# Design review: a nanobody against a Leuconostoc thioredoxin-related protein

The target is a thioredoxin-related protein from Leuconostoc, or possibly one domain of it.

Target sequence: MEKVFYNSFNELKHKIKNGKYVLVFTADWCGDCKFIEPVLPEIENTFREYQFINIDTDKNMHIARSLNIFGIPSFVVYDSGKEIDRLVNKDRKTKNEIISFIDQAIER

Starting nanobody (VHH), numbered sequentially along the chain: EVQLVESGGGLVQAGGSLRLSCAASGSIAFSDRARWYRQAPGKQRELVASITLSGGTKYVDSVKGRFTISRDNAENTLYLQMNSLKPEDTAVYYCWDLRIGDDPPAYWGQGTQVTVSS

The predicted pose of the binder on its target:
């Protein structure tokens, strides 16, 4: 999973304007992010048509604020520059919950 | 253990047809989330078609009217009928089945090559 820094939200928008993306919001201090970290590669393998981008909220606070990311880990699904669904909250998330969310977003 | 095995690929001239098959090994039938994907060289893998247990289907716009996904539950087999083939359809075709709660939660086939010559 690619970890990146963006200078602005517009830079991220340009990156994701074409294609299919899942934005994963995390931070190094986040215990619930550590909980899902071992299963992220399996989630990526499940949805090989999507590119996963790990966005560190501390290094990209402007992006997190612009998208109203109020808790982590959180997931936002994009298709061709448009957000199609989000799973944004403070709750711990399991592998199966994340897979179900992404599958349902794809099937909308 | 479930393995998905695709067959039916090959070389065909533009305007031709191919029928792809995907057999699931073991006693487990295809789930409510069965799909065909394809990947052309240097491109991202893309969804081609999906089918539910009730027979609901979806297709990517570029194949609508030309491709038909179907399933045979008695034979535990997923099919993709590909008609009016174009050089742009050249890719490795993969079947896929999602079983949330399994480990792994999704099964990918090894792929079958389809090459459409002009």
């Amino acid at each position: 999973m690619e970890k990146v820094f963006y200078n602005s939200f517009n830079e991220l928008k340009h990156k994701i304007k074409n294609g299919k993306y899942v934005l994963v919001f995390t931070a190094d201090w986040c215990g619930d992010c550590k909980f899902i970290e071992p299963v992220l590669p399996e989630i990526e393998n499940t949805f090989r048509e999507y590119q996963f981008i790990n966005i560190d909220t501390d290094k990209n606070m402007h992006i997190a604020r612009s998208l109203n990311i109020f808790g982590i880990p959180s997931f936002v699904v994009y298709d061709s520059g448009k957000e199609i669904d989000r799973l944004v909250n403070k709750d711990r998330k399991t592998k199966n919950e994340i897979i179900s969310f992404i599958d349902q977003a794809i099937e909308r | 253990e479930v393995q998905l095995v695709e067959s039916g690929g090959g070389l065909v001239q533009a305007g031709g047809s191919l029928r792809l098959s995907c057999a699931a090994s073991g006693s487990i039938a295809f789930s409510d989330r069965a799909r065909w994907y394809r990947q052309a060289p240097g491109k991202q893998r893309e969804l081609v078609a999906s089918i539910t247990l009730s027979g609901g289907t979806k297709y990517v716009d570029s194949v609508k009217g030309r491709f038909t996904i179907s399933r045979d539950n008695a034979e535990n087999t997923l099919y993709l009928q590909m008609n009016s083939l174009k050089p742009e359809d050249t890719a490795v075709y993969y079947c896929w089945d999602l079983r949330i709660g399994d480990d792994p939660p999704a099964y990918w086939g090894q792929g079958t090559q389809v090459t459409v010559s002009s």

Every structure and outcome here is computed rather than measured, with each effect judged by comparing the predicted interfaces of two designs.

## Round 1: P105S

P105S, in the binder's CDR3, greatly reduces predicted binding. In the starting design, Pro105 rests against target Glu42 and Ile99, but with serine there the nanobody can no longer be placed reliably. Proline supplies a nonpolar ring and restricts the backbone, so the smaller, polar serine may cost both packing and loop shape. The starting design remains the incumbent.

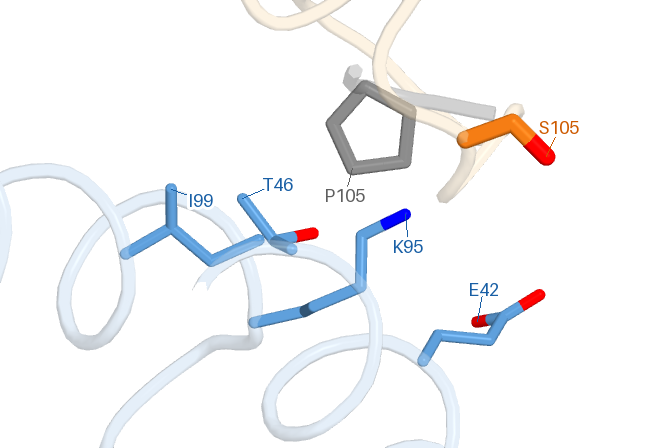
P105S beside target Glu42, Thr46, Lys95 and Ile99, with the old side chain in gray, the new one in orange and target residues in blue. These views use one predicted model apiece and draw its polar contacts as dashes; a bond that most other predictions lack is treated as absent in the text.

## Round 2: R35G

With R35G in CDR1, predicted affinity falls steeply, and the substitution is dropped. Binder Arg35 forms salt bridges with Asp103 and Glu107, which lie about a turn apart on a target helix. Glycine has no side chain to reach them, and the variant has no dependable modelled position. Losing this charge pairing is the likely cause.

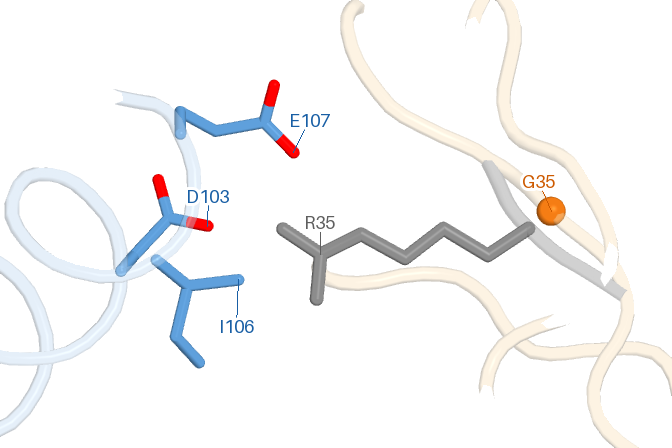
R35G overlaid on the incumbent's pose, with target Asp103, Ile106 and Glu107.

## Round 3: W96V

Predicted binding is much reduced by W96V in CDR3. Binder Trp96 hydrogen-bonds to the backbone of target Thr46, whereas the valine variant's placement is uncertain. Valine is far shorter than tryptophan and its side chain has no hydrogen-bond donor, which suggests that being hydrophobic is not enough here. Trp96 stays.

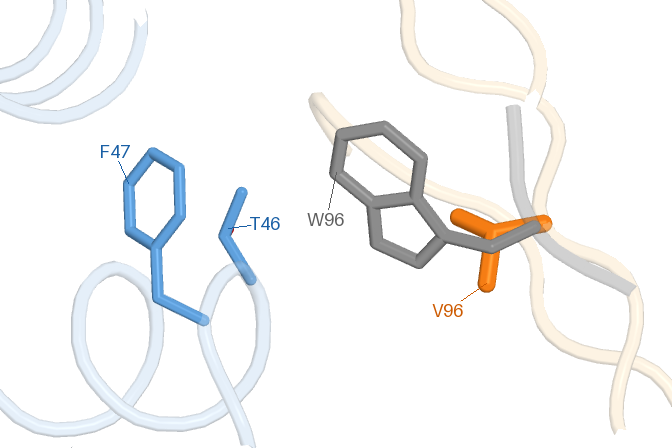
W96V with target Thr46 and Phe47.

## Round 4: R35L, I100V, D103A and P104K

Together, R35L, I100V, D103A and P104K cause a large fall in predicted affinity, and none is kept. In the incumbent, Arg35 pairs with the target's acidic helix, and Ile100 lies against target Asn96, Ile99 and Ser100. The binder's own Asp103 sits near the similarly charged target Glu42, which binder Pro104 just grazes.

The variant yields no trustworthy complex. Removing binder Asp103 might ease repulsion, but any such benefit is hidden. Losing Arg35 could be enough to explain the result, as round 2 suggests, although the substitutions cannot be separated.

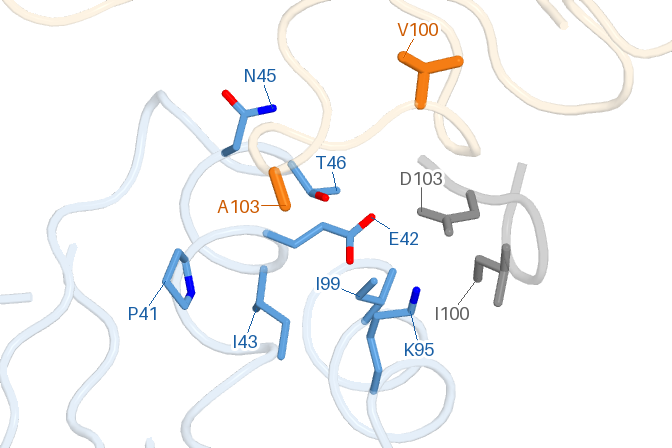
I100V and D103A overlaid on the incumbent's pose, with target residues including Glu42, Thr46, Lys95 and Ile99.

## Round 5: L98N, D102W, P104Y and A106Y

The CDR3 set L98N, D102W, P104Y and A106Y sharply reduces predicted binding, so the incumbent stands. Beforehand, binder Leu98 nestles against target Ile99 and Asp103, and binder Ala106 against target Thr46. Binder Asp102 and Pro104 only skim target Lys95 and Glu42, respectively. Afterwards, the arrangement is too uncertain to assign contacts. Making a packing residue polar could be responsible, as could crowding the loop with aromatic rings.

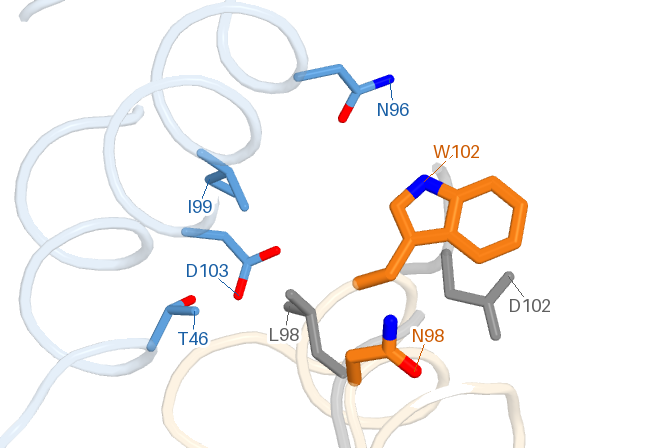
D102W and L98N superimposed on the incumbent's pose, with target Thr46, Asn96, Ile99 and Asp103.

## Round 6: R99K

R99K in CDR3 improves predicted binding, and this variant becomes the incumbent. Neither arginine nor lysine at binder position 99 makes a consistent contact with the target, and the positive charge is preserved.

The differences appear elsewhere. Binder Arg33 gains a salt bridge to target Glu107, binder Ser50 gains a hydrogen bond to the same glutamate, and binder Arg35 now leans on target Ile106. Binder Ile100 loses its packing against target Ile99. The effect seems indirect: lysine may let the nanobody settle more closely around the acidic end of the helix.

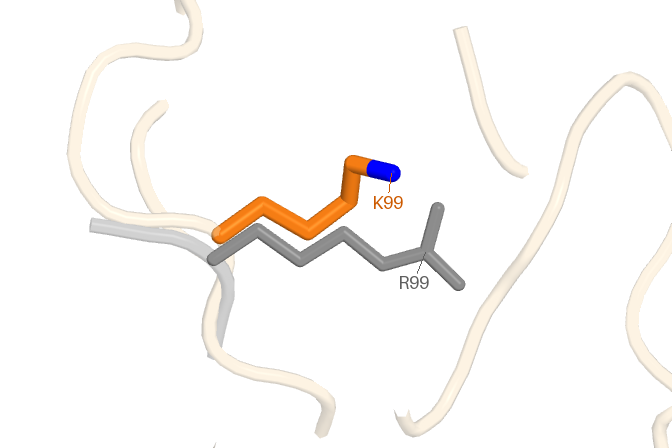
R99K, with no target residue near enough to be drawn.

## Round 7: A106P

Predicted affinity falls a long way with A106P in CDR3. Binder Ala106 sits against target Thr46, and the proline variant finds no convincing position on the target. Proline is also nonpolar, but it removes the backbone NH and limits the angles the chain can adopt, so a distorted base of CDR3 is a plausible explanation. Ala106 is retained.

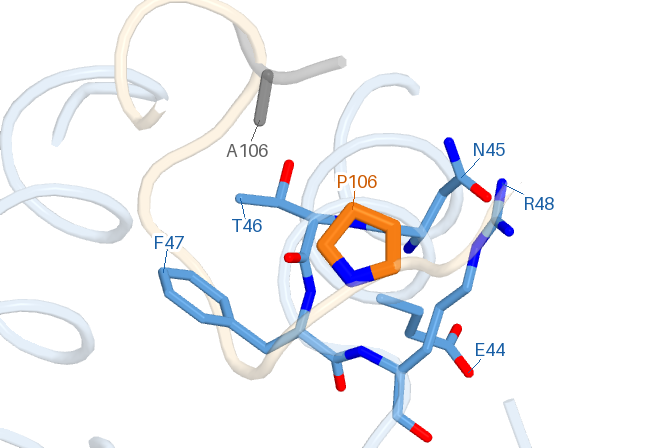
A106P overlaid on the incumbent's pose, with the target stretch from Glu44 to Arg48.

## Round 8: S50I, I100P, G101S and D103G

Combining S50I, I100P, G101S and D103G leaves predicted binding severely reduced, and the set is discarded. In CDR2, isoleucine cannot reproduce the hydrogen bond from Ser50 to target Glu107. In the incumbent's CDR3, Ile100 meets target Asn96 and Ser100, Gly101 brushes target Asn96, and Asp103 lies near target Glu42.

No reliable interface is modelled for the variant. Adding a proline while removing one glycine and introducing another could reshape CDR3, but that effect cannot be told apart from the loss of the Ser50 hydroxyl.

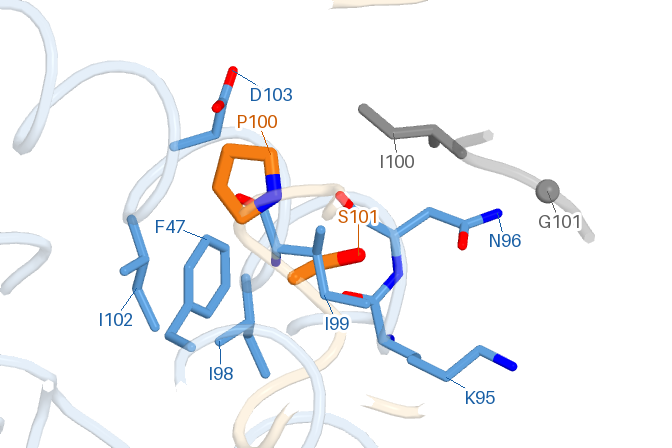
I100P and G101S overlaid on the incumbent's pose, with target residues including Lys95, Asn96, Ile99 and Asp103.

## Round 9: R35I, P104N, P105K and A106S

Under R35I, P104N, P105K and A106S, predicted affinity falls heavily, and the incumbent is kept. Its Arg35 forms salt bridges with target Asp103 and Glu107, hydrogen-bonds to the backbone of that aspartate and lies against target Ile106. Its Pro104, Pro105 and Ala106 run past target Glu42, Ile99 and Thr46, with Pro104 hardly in contact.

The variant's placement is unresolved. Positions 35 and 105 have each proved sensitive alone, so either could account for the result. Little can be concluded about P104N or A106S.

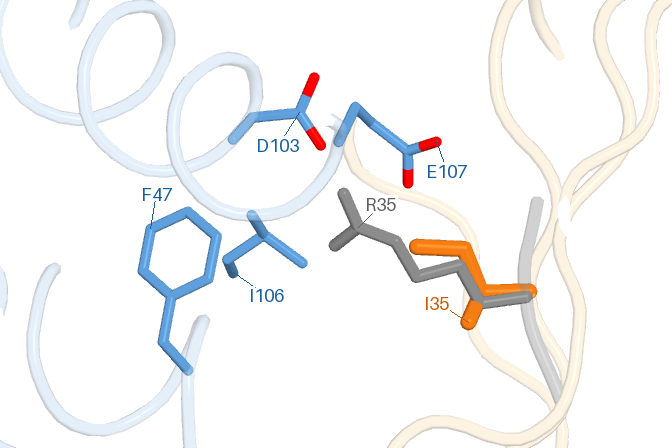
R35I superimposed on the incumbent's pose, with target Phe47, Asp103, Ile106 and Glu107.

## Round 10: S31G

Predicted affinity rises with S31G in CDR1, which joins R99K in the incumbent. Binder position 31 has no lasting contact with the target as either serine or glycine, so the contacts do not explain the gain. Glycine may allow a backbone conformation that suits the nearby binder Arg33 and Arg35, but this is conjecture.

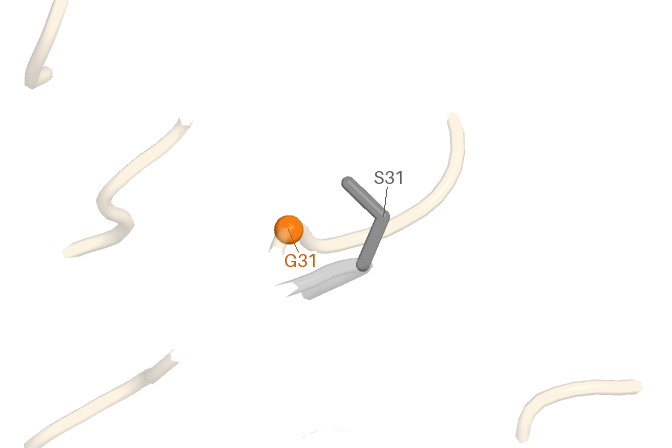
S31G, with no target residue close enough to appear.

## Round 11: P105S

P105S, now made alongside R99K and S31G, again reduces predicted binding by a wide margin. Binder Pro105 still lies against target Glu42 and Ile99, and serine once more leaves the complex poorly defined. The gains elsewhere apparently do not make up for the proline's packing or rigidity, and Pro105 stays.

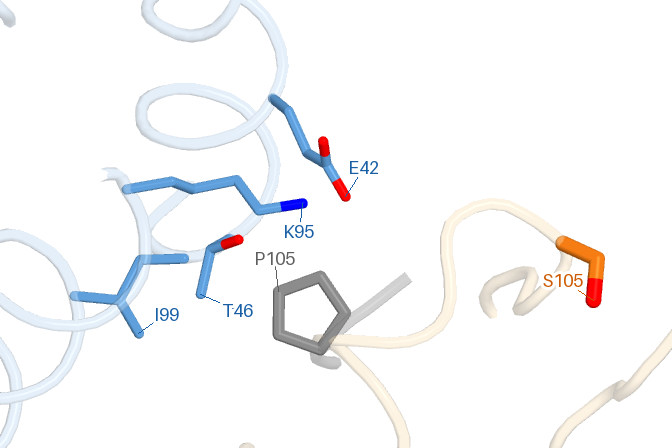
P105S overlaid on the incumbent's pose, with target Glu42, Thr46, Lys95 and Ile99.

## Round 12: A29R, A34S, T52S and I100L

The combination of A29R, A34S, T52S and I100L improves predicted binding, and all four are carried forward. Binder positions 29 and 34 in CDR1 and 52 in CDR2 make no persistent target contact before or after. Leu100 keeps the isoleucine's contacts with target Asn96 and Ser100 and also reaches target Ile99.

Nearby packing shifts too. Binder Trp96 gains packing against target Thr46, and binder Leu98 regains its starting contact with target Ile99, while binder Pro105 eases away from target Glu42 and Ile99. Leucine branches farther from the backbone than isoleucine and may fit this helix surface better. It is not tested alone, however, so the credit belongs to the set.

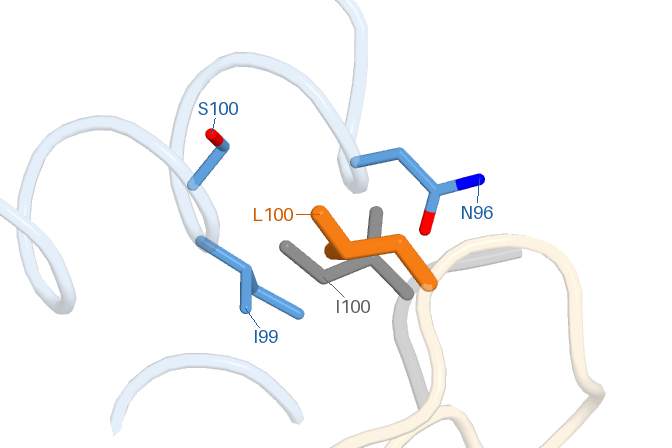
I100L with target Asn96, Ile99 and Ser100.

## Round 13: P104Y

P104Y in CDR3 leaves predicted binding essentially unchanged and is not adopted. Where proline only grazes target Glu42, tyrosine packs against it. Binder Asp103 also loses its unfavorable closeness to that glutamate and gains a backbone hydrogen bond with target Lys95. In exchange, binder Leu100 loses its packing against target Asn96 and Ile99. The gains and losses may cancel, and position 104 appears to have room for a large ring.

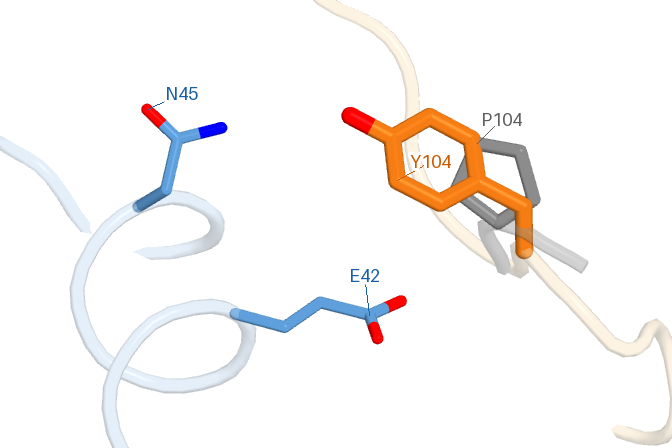
P104Y with target Glu42 and Asn45.

## Round 14: R33A, R35M, W96S and L98K

With R33A, R35M, W96S and L98K, predicted affinity falls drastically, and the incumbent holds. Its Arg33 and Arg35 each form salt bridges with target Asp103 and Glu107, its Trp96 bonds to and covers target Thr46, and its Leu98 contacts target Ile99 and Asp103. The variant has no credible docking position. That fits the simultaneous removal of complementary charge and nonpolar packing, though each substitution's share is unknown.

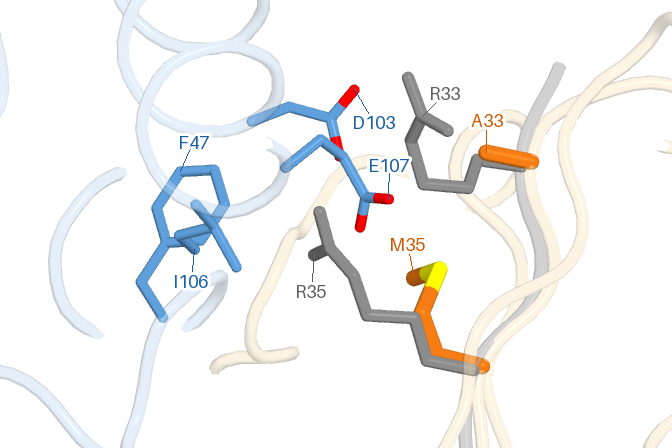
R35M and R33A overlaid on the incumbent's pose, with target Phe47, Asp103, Ile106 and Glu107.

## Round 15: A106L

A106L in CDR3 reduces predicted binding, though less severely than proline at this position. In the current incumbent, Ala106 makes only glancing contact with target Thr46. Leucine packs against that threonine, and binder Arg45 comes to rest on target Arg48, while binder Leu100 loses its packing against target Ile99.

The larger side chain may shift the nanobody, loosening CDR3 on the helix and pressing positive charges together. An added local contact can thus accompany a poorer interface overall. Ala106 is kept.

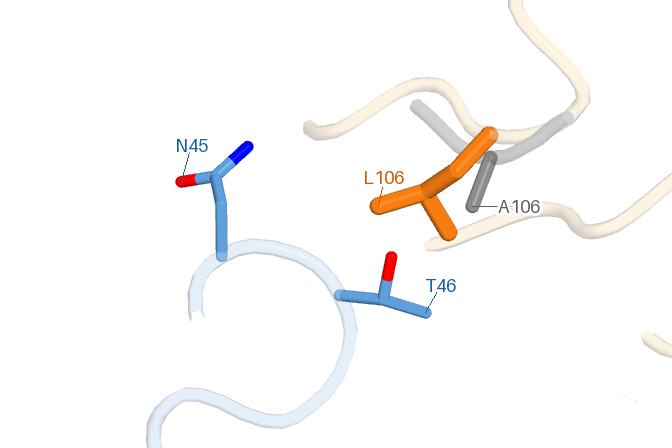
A106L with target Asn45 and Thr46.

## Round 16: R35K

R35K in CDR1 brings a steep fall in predicted affinity and is rejected. Binder Arg35 combines salt bridges to target Asp103 and Glu107 with a hydrogen bond to the aspartate's backbone and packing against target Ile106. Lysine keeps the charge, yet the variant cannot be positioned with any certainty. The site probably depends on arginine's longer reach and its flat guanidinium group, which donates hydrogen bonds in several directions.

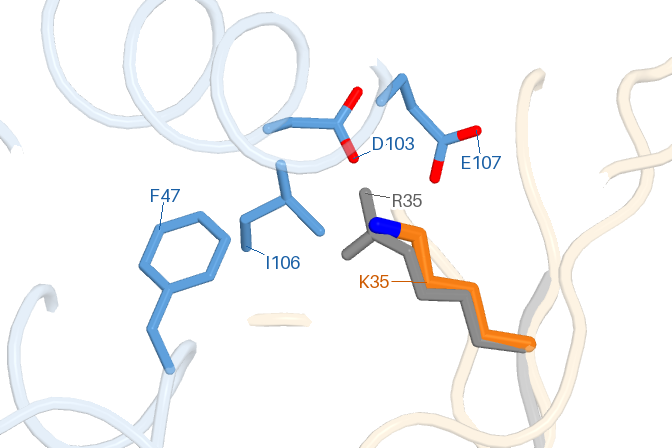
R35K superimposed on the incumbent's pose, with target Phe47, Asp103, Ile106 and Glu107.

## Round 17: L53S

Predicted binding is about the same with L53S in CDR2. Neither leucine nor serine at this binder position engages the target consistently, which probably explains why a marked change in size and polarity matters so little. The incumbent keeps Leu53.

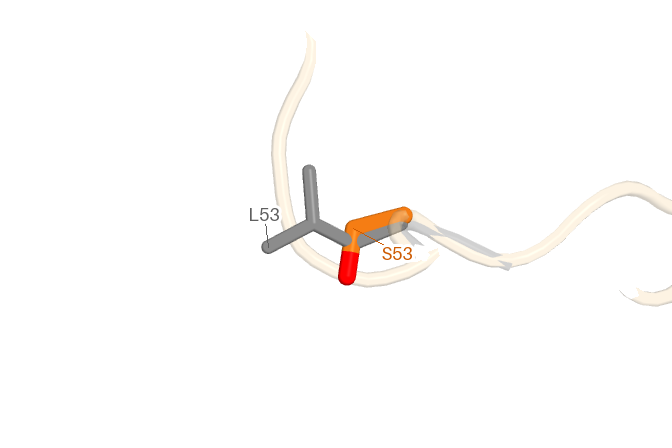
L53S, with no target residue within drawing range.

## Round 18: R33S, W96T, G101P and P105G

The set R33S, W96T, G101P and P105G greatly reduces predicted binding and is not carried forward. It removes the arginine at binder position 33 that pairs with target Asp103 and Glu107, along with the tryptophan that holds target Thr46. Binder Gly101 and Pro105 touch the target only lightly in the incumbent, but replacing them changes where CDR3 can bend. The variant gives no well-defined complex, and lost contacts, altered loop shape or both could be the cause.

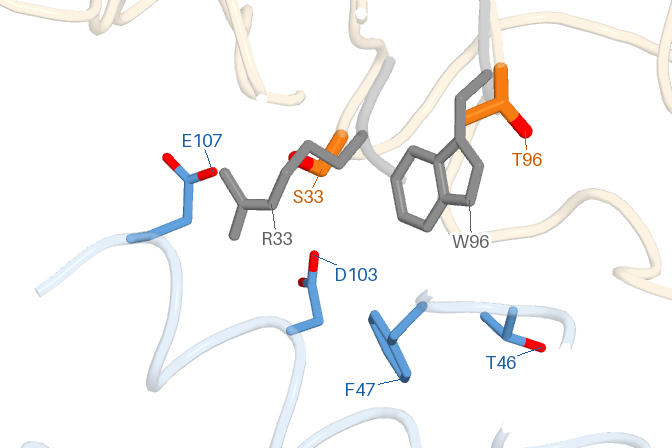
R33S and W96T overlaid on the incumbent's pose, with target Thr46, Phe47, Asp103 and Glu107.

## Round 19: L98E

With L98E in CDR3, predicted affinity falls sharply, so Leu98 stays. The leucine lies against target Ile99 and Asp103, whereas the glutamate variant has no reliable placement. A carboxylate here would face a nonpolar side chain and another acid, so the penalty likely combines lost packing with charge repulsion.

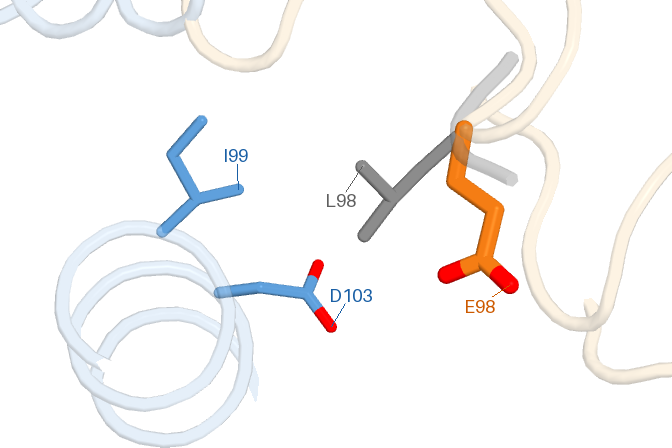
L98E overlaid on the incumbent's pose, with target Ile99 and Asp103.

## The final design

The best design is the incumbent from round 12, carrying A29R, S31G, A34S, T52S, R99K and I100L. Its predicted binding is greatly improved over the start, and its interface is modelled with confidence. Of the substituted residues, only Leu100 makes steady contact with the target.

Final sequence: EVQLVESGGGLVQAGGSLRLSCAASGSIRFGDRSRWYRQAPGKQRELVASISLSGGTKYVDSVKGRFTISRDNAENTLYLQMNSLKPEDTAVYYCWDLKLGDDPPAYWGQGTQVTVSS

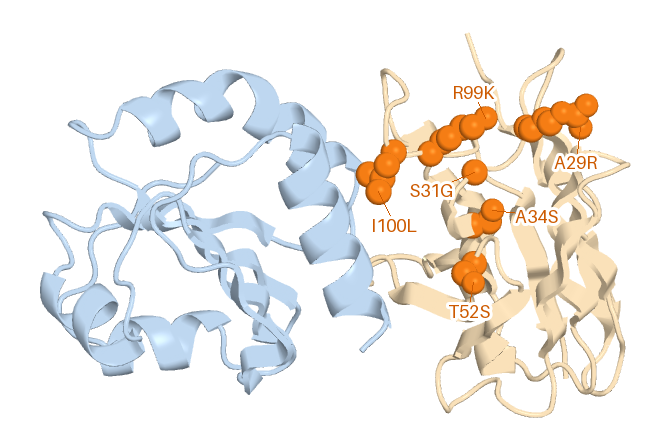
The whole final complex, with the target in pale blue, the binder in pale orange and side chains that differ from the start as orange spheres.

## What this target wants from a binder

The predictions favor positive charge and hydrogen-bond donors facing target Asp103 and Glu107. Arginine at binder position 35 has the strongest support, since even lysine fails to replace it. Binder Arg33 adds salt bridges, Ser50 bonds to target Glu107, and Lys58 bonds to the target backbone from Ile106 to Arg108, though none of these is varied alone.

Along target Asn96, Ile99 and Ser100, the predictions favor aliphatic packing, supplied by binder Leu98 and Leu100. Near target Thr46 they favor tryptophan at binder position 96, which offers a broad ring and a donor for the target backbone. The binder's framework extends this surface, with Trp108 on target Asn45 and Arg48 and Tyr37 on target Glu49, both untested. Binder Asp103 pairs with target Lys95 but remains near target Glu42, and its best identity is unsettled.

At the end of CDR3, the predictions favor keeping Pro105 and a small Ala106. They argue against replacing Arg35, shrinking Trp96, or placing an acid at 98, serine at 105, or proline or leucine at 106. Binder positions 53 and 104 each tolerate the one substitution tested there alone. Every predicted gain leaves the central arginines, Trp96 and Leu98 in place and comes with mostly modest changes around them.